# Side-chain swaps in a minibinder against an Aeromonas substrate-binding protein

The target is an amino acid ABC transporter substrate-binding protein from Aeromonas.

Target sequence: MRGFTIEVLEAVMAQIPCQLTYVERPWKRVLQGVKLGEIDIAMEAFINEERAVYGIFSDAYNPGETGLWLIKDIGTQGQGNSLASWLGQGQRLGVTRGYFYGDELITLLARHSHQVSAVPRESQNYHKLLLGRIDGFLGDRLATHQGLIDAGLGQKVVMADQPVARLPTFFMFSKRSVSPALVTRVNLALAQLRQSGQYGRIWQRYTQTP

Starting binder sequence: MSDEDGHPDRRQGFIALMIAIVQDDPEKVEEELRQIVKDGYEASVVISMLKRINKDNPERAERYIELYEELLKE

This is the structural model for those sequences.
């Protein structure tokens, strides 16, 4: 498995004498495994009170940026600027069913619900955008960037300059199998990655078109 | 394949539920809540969202929270 999260975790854990083994499970099973001590680390986790009972969270490692993705055209980027202003101009917005956009965006989208359409998979928004059925769609900076590259659309669809939301995610460690001291070492390693510029180089690898 | 392999917590969204609530379509609201129960979302997240989307209509919030809690018992 490759990706931003894996590269960050491996860079962090390289400073700690631990061997990583990756398993793939449905998210509910991952959370249960962390609770029971059968899985040491869950990746890309939000913090909440229920999870804080059984998990120890790192510092945020993924800023969790959501962007407005647009056809690459002169004049649409930077003009009108906020998602609220963009929607106020009557633009049609695509979203993905089941995606969490944060409380602030949900309130805004509710006010403009007549302009919002949802699809079951994000790639359907790529096609709706290209056909002119929507004027933009919401997508994660990292995941949508990769999805567009995989679809051959990396040069045709771009994120507006500023993210519309930030929902940071964390590594969640099992309280049953992982000591607080290990999490402290993880946080120190993460800070060192940021300070040395290595985090920035990993970030650019997953946010810039090759 | 599907772009559903991204961030798992971000795949716990309620956009279709939100649209149904704003459109005052109780049949669609129940449909979306049933899917949320089937998908196994954390109840505290669902209840918090229902309160937030209905912040200016606490009676609607209470009604849909009660419906959700009934569906959890099934």
């Amino acid at each position: 498995m490759r990706g931003f999260t894996i590269e960050v975790l491996e860079a962090v854990m390289a400073q700690i004498p631990c061997q990583l083994t990756y398993v793939e499970r449905p998210w509910k099973r991952v959370l249960q495994g962390v609770k029971l001590g059968e899985i040491d680390i869950a990746m890309e986790a939000f913090i909440n009170e229920e999870r804080a009972v059984y998990g120890i969270f790192s510092d945020a490692y993924n800023p969790g940026e959501t962007g407005l993705w647009l056809i690459k055209d002169i004049g649409t980027q930077g003009q009108g600027n906020s998602l609220a202003s963009w929607l106020g101009q009557g633009q049609r917005l695509g979203v993905t069913r089941g995606y969490f956009y944060g409380d602030e965006l949900i309130t805004l989208l509710a006010r403009h619900s007549h302009q919002v359409s949802a699809v079951p998979r994000e790639s359907q928004n790529y096609h709706k955008l290209l056909l002119g059925r929507i004027d933009g769609f919401l997508g994660d900076r990292l995941a949508t960037h990769q999805g567009l590259i995989d679809a051959g659309l990396g040069q045709k669809v771009v994120m507006a300059d500023q993210p519309v939301a930030r929902l940071p995610t964390f590594f969640m460690f099992s309280k049953r199998s992982v000591s607080p001291a290990l999490v402290t070492r993880v946080n120190l390693a993460l800070a060192q990655l940021r300070q040395s510029g290595q985090y920035g180089r990993i970030w650019q690898r997953y946010t810039q078109t090759p | 394949m599907s772009d559903e392999d991204g961030h798992p917590d971000r795949r716990q969204g309620f956009i279709a539920l939100m649209i149904a609530i704003v459109q005052d379509d109780p049949e669609k609201v129940e449909e979306e809540l049933r899917q949320i129960v089937k998908d196994g979302y954390e109840a505290s997240v669902v209840i918090s969202m229902l309160k937030r989307i209905n912040k200016d209509n606490p009676e609607r919030a209470e009604r849909y929270i009660e419906l959700y809690e009934e569906l959890l018992k099934e």

All structures and binding effects here are computed, and it would take experiments to confirm them.

1. What is the verdict on F14L: a help, a hindrance, or neither for predicted binding? Neither, really. This binder loop position only grazes target Y99 with either side chain, so the aromatic ring seems to contribute little in this pose. The starting design remains the parent.

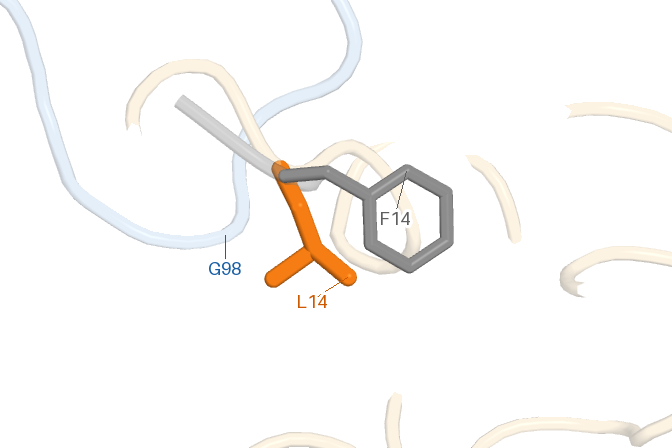
F14L beside target G98, with the old side chain in gray, the new one in orange and the target in blue. The close-ups each come from a single predicted structure, whose polar contacts are dashed; the text counts only contacts that most of the models share.

2. True or false: G13T/M18W would cost the binder some predicted binding. True, binding is lost. In the parent, loop residue G13 makes a backbone hydrogen bond with target G98, and M18 in helix 1 rests against target I106, L109 and A110. The variant cannot be placed reliably. Threonine may restrict the loop, or tryptophan may crowd the nonpolar patch, but the effects cannot be separated. Neither swap is kept.

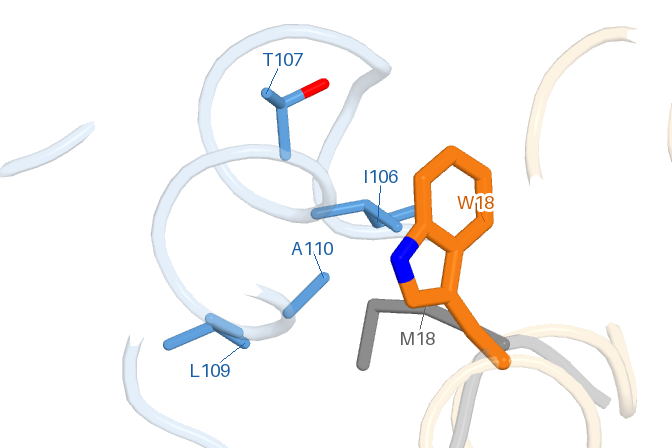
M18W with target I106, T107, L109 and A110.

3. Does the D3K/H7N variant represent an improvement in predicted binding? No, it is neither better nor worse. The binder's opening loop gives up hydrogen bonds from D3 to the target S123 backbone and from H7 to target E44 and D140. Binder R10 trades its salt bridge with target D140 for a hydrogen bond to the target G64 backbone, while binder I19 meets target V116. These gains may offset the losses. The parent stays.

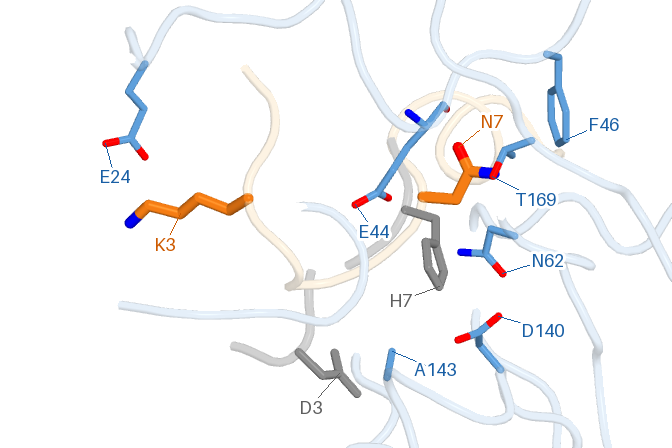
D3K/H7N with target residues including E44, F46, D140 and T169.

4. Is binding lost with P8E? No, it is predicted to be preserved. Glutamate lies against target W27 as proline does, which suggests that this binder loop contact does not require proline's rigid ring. The swap is not carried forward.

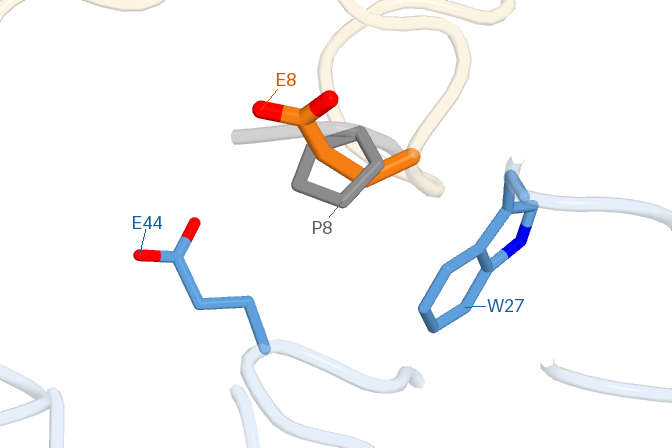
P8E with target W27 and E44.

5. Would ordering D3K alone give a better binder than the parent? No, an equivalent one is expected. The hydrogen bond to the target S123 backbone disappears, lysine finds no lasting partner, and binder R10 gains a bond to the target G64 backbone. The contact at the binder's tip appears dispensable, and the parent is unchanged.

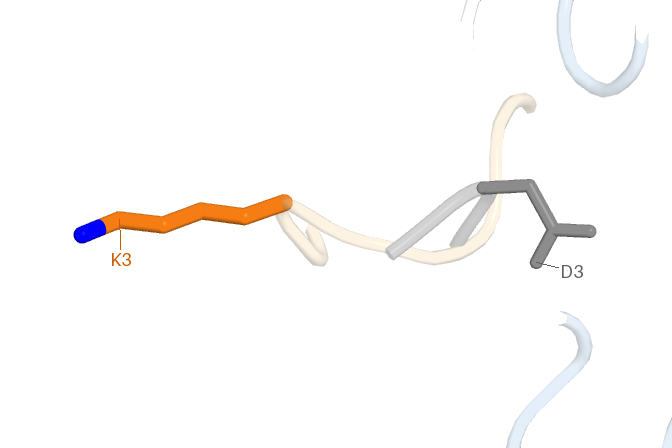
D3K, with the old binder overlaid on the new pose and no target residue near enough to draw.

6. True or false: M49Q strengthens binding to the target. True, predicted binding improves. Methionine in binder helix 3 only brushes target I106, whereas glutamine settles against target F100. Glutamine offers similar reach with a polar tip, which may suit a spot where nonpolar target residues border the acidic D103. This variant becomes the parent.

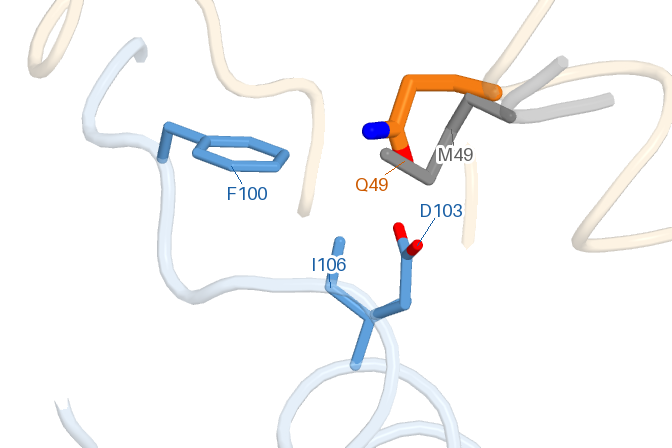
M49Q with target F100, D103 and I106.

7. Is R10L a help, a hindrance, or neither? Neither, by prediction. The binder loop loses its salt bridge to target D140, but leucine leans on target F46 and keeps the backbone hydrogen bond with target F100. The pose shifts, adding backbone bonds from binder F14 and I15 to target G98 and Y99, and a hydrogen bond from binder Q23 to target S113. These may make up for the missing charge pair. The parent keeps R10.

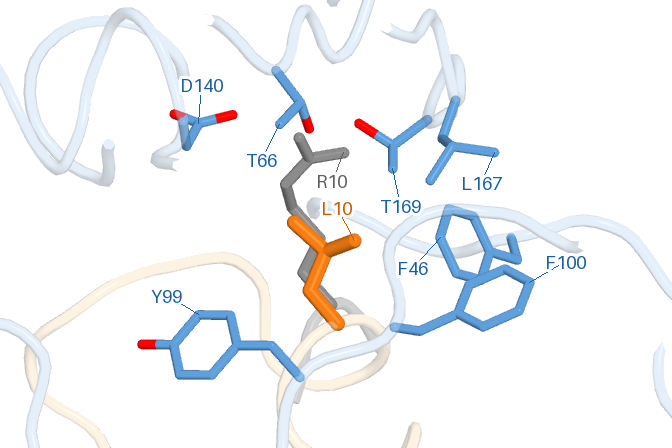
R10L with target residues including F46, Y99, F100 and D140.

8. True or false: D9M would cost the binder some of its binding. True, and the predicted loss is large. Binder loop residue D9 nestles against target W27 and F46, hydrogen-bonds to W27 and the F46 backbone, and forms a salt bridge with target R51. With methionine, no dependable pose emerges, probably because an uncharged, greasy side chain cannot replace that polar network. D9 stays.

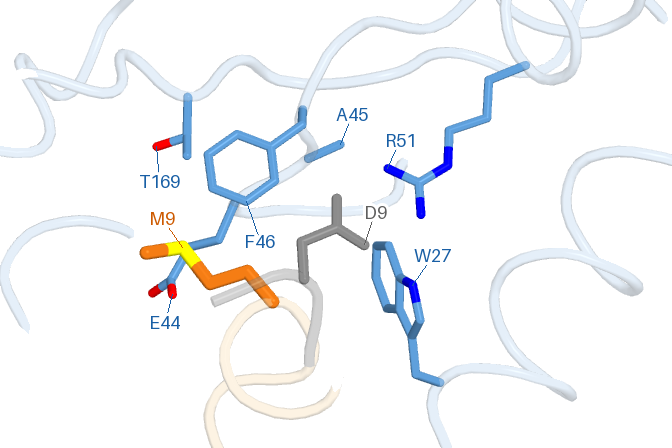
D9M with target residues including W27, A45, F46 and R51.

9. Does the R11G variant represent an improvement? Yes, a large one in predicted binding. Arginine in the binder loop lies against target Y99, while glycine only skims target G98. The pose shifts, however: binder R10 gains contact with target F46 and a hydrogen bond to target T66, and binder F14 meets target F100, although binder I15 leaves target L109. Glycine's backbone freedom may let its neighbours seat better. This is the new parent.

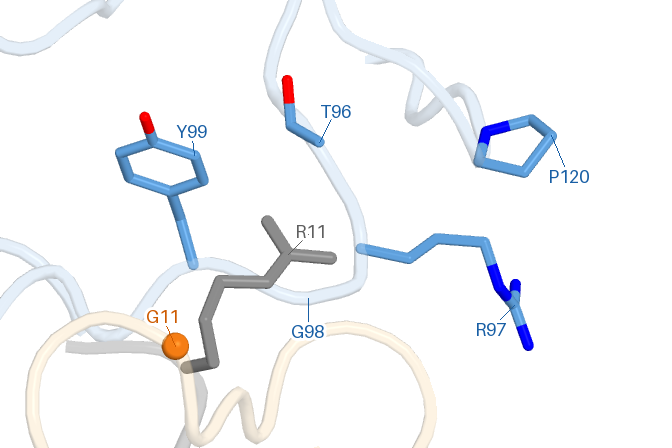
R11G with target T96, R97, G98, Y99 and P120.

10. Is binding lost with F14A/A16E? Yes, predicted binding declines. In binder helix 1, glutamate turns a simple contact with target R97 into a salt bridge, but alanine at 14 no longer reaches target F100. The pose moves, and despite new helix 1 contacts with target I106 and A110, binder R10 loses target T66 and T169, and binder M18 loses target L109. The missing ring is a plausible cause, though neither swap is tested alone. Both are dropped.

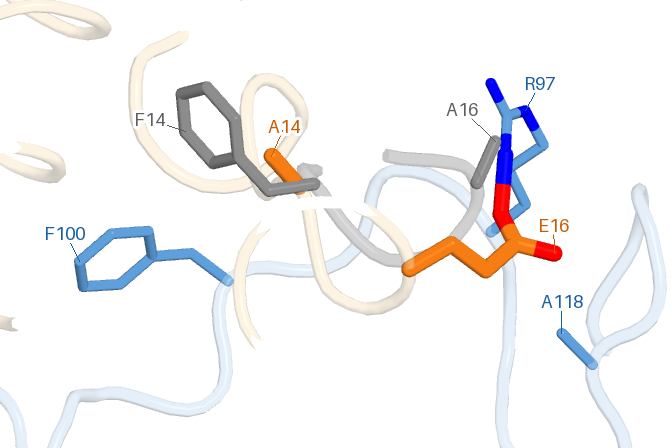
F14A/A16E with target R97, F100 and A118.

11. Would ordering R10Q/Q49H give a better binder? No, a far worse one is predicted. The parent's R10 hydrogen-bonds to target G64 and T66, pairs with target D140 and makes a backbone bond with target F100; glutamine retains only a faint touch on F100. Binder Q49 contacts target F100 and hydrogen-bonds to target D103, whereas histidine sits against target I106. Both the loop and helix 3 lose interactions, so either swap could be responsible. The parent stands.

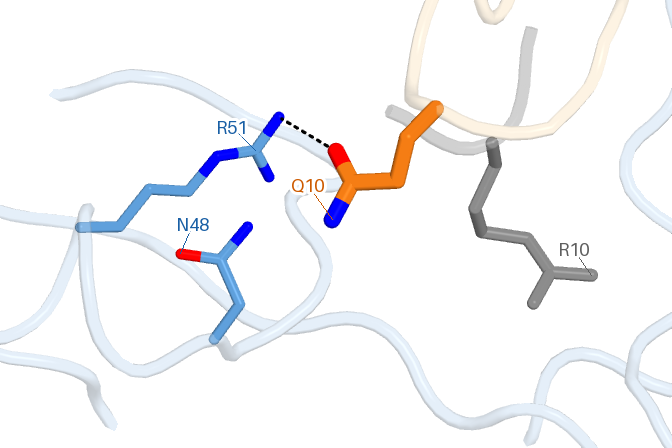
R10Q, with the old binder overlaid on the new pose, near target N48 and R51.

12. True or false: R10P strengthens binding. False; modelled binding gets much weaker. In a shifted pose, proline rests on target W27 and arginine's network is gone, as are contacts from binder F14, S48 and R52 to target F100, D103 and T107. Proline constrains the loop and lacks a backbone NH. Leucine, tolerated in an earlier parent, keeps the backbone bond to target F100, so that bond may matter more than the charge. R10 is retained.

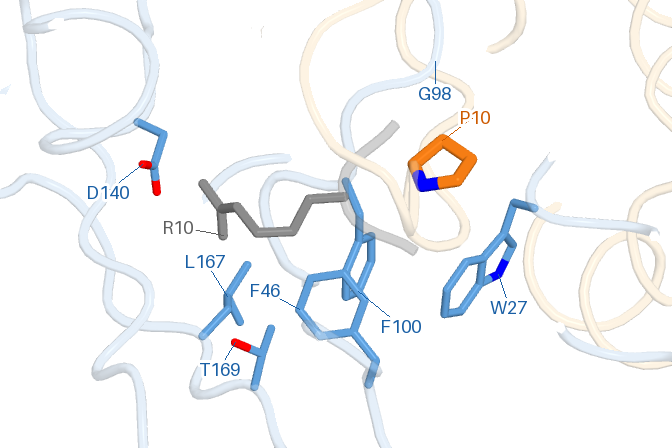
R10P with target residues including W27, F46, F100 and D140.

13. What is the verdict on A16G/V29A: a help, a hindrance, or neither? A help to predicted binding. Glycine in binder helix 1 has less contact with target R97 than alanine does, and position 29 in helix 2 has no stable target contact before or after. Elsewhere, binder S44 gains a backbone hydrogen bond to target E50. The local contacts do not explain the gain, and neither swap can be credited alone. Both enter the parent.

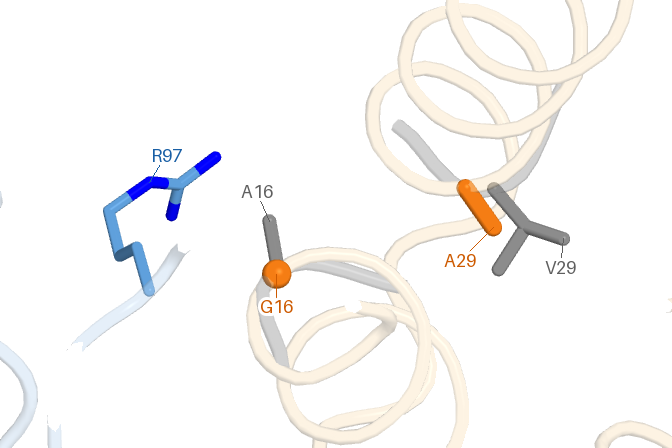
A16G/V29A with target R97.

14. True or false: P8A/F14V would cost the binder some binding. True, computed binding falls. Alanine at binder position 8 keeps contact with target E44 and adds target W27, but valine at 14 loses target F100. New backbone bonds form with target R97 and G98, while binder R10 loses its salt bridge to target D140 and binder S44 its hydrogen bonds to target E50. As with F14A/A16E, a smaller residue at 14 is a suspect, though not isolated. The parent stays.

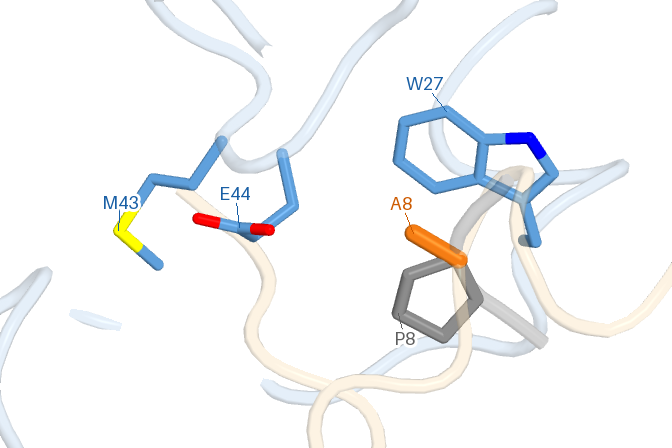
P8A with target W27, M43 and E44.

15. Does the E42Q/I53K variant represent an improvement? No, a large regression is predicted. Binder loop residue E42 lies against target E50 and pairs with target R51, whereas neutral glutamine only grazes target K28. In binder helix 3, lysine exchanges isoleucine's nonpolar contact with target I106 for a salt bridge to target D103. The pose shifts, taking binder F14 off target F100 and binder M18 off target L109 and A110. Either swap may drive the loss, and neither is kept.

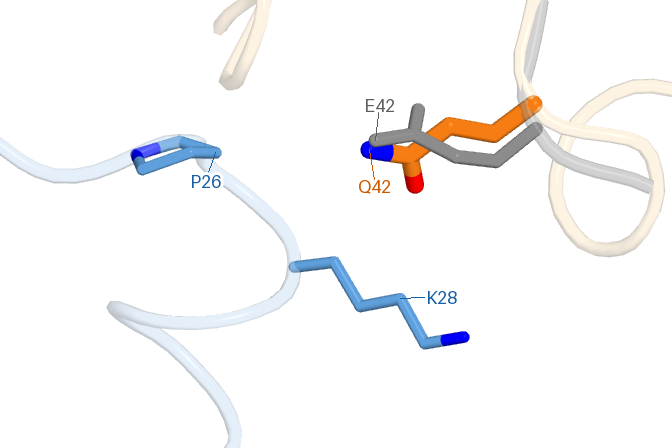
E42Q, with the old binder overlaid on the new pose, near target P26 and K28.

The best design overall carries R11G/A16G/V29A/M49Q. It is predicted to bind far better than the starting design, with a confidently modelled interface.

Final binder sequence: MSDEDGHPDRGQGFIGLMIAIVQDDPEKAEEELRQIVKDGYEASVVISQLKRINKDNPERAERYIELYEELLKE

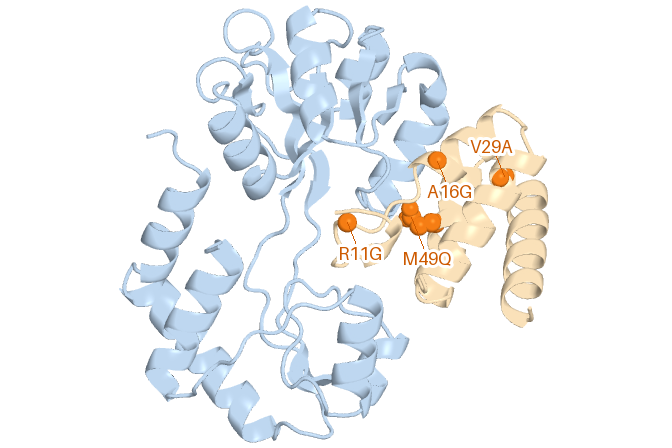
The final complex, with the target in pale blue, the binder in pale orange and the side chains that differ from the start as orange spheres.

The predictions favor a binder loop anchored by aspartate at 9, which engages target W27, F46 and R51. Binder position 10 does best with its backbone bond to target F100 intact, and arginine there also reaches target D140. Glycine is favored at 11 and, once it is present, so apparently is a large nonpolar residue at 14 to meet target F100.

Beyond that loop, the favored binder has glutamine at 49 beside target F100 and D103, nonpolar M18 and I53 on the patch around target I106, and acidic E42 opposite target R51. Small residues at binder positions 16 and 29 help as a pair. Of these, only position 49 is tested alone.

Binder positions 3, 7 and 8 appear tolerant in the starting design. The predictions argue against methionine at 9 and proline at 10 and, less certainly, against enlarging 13 and 18, shrinking 14, or neutralizing 42 while charging 53. They do not reward a new salt bridge that comes at the expense of established nonpolar contacts.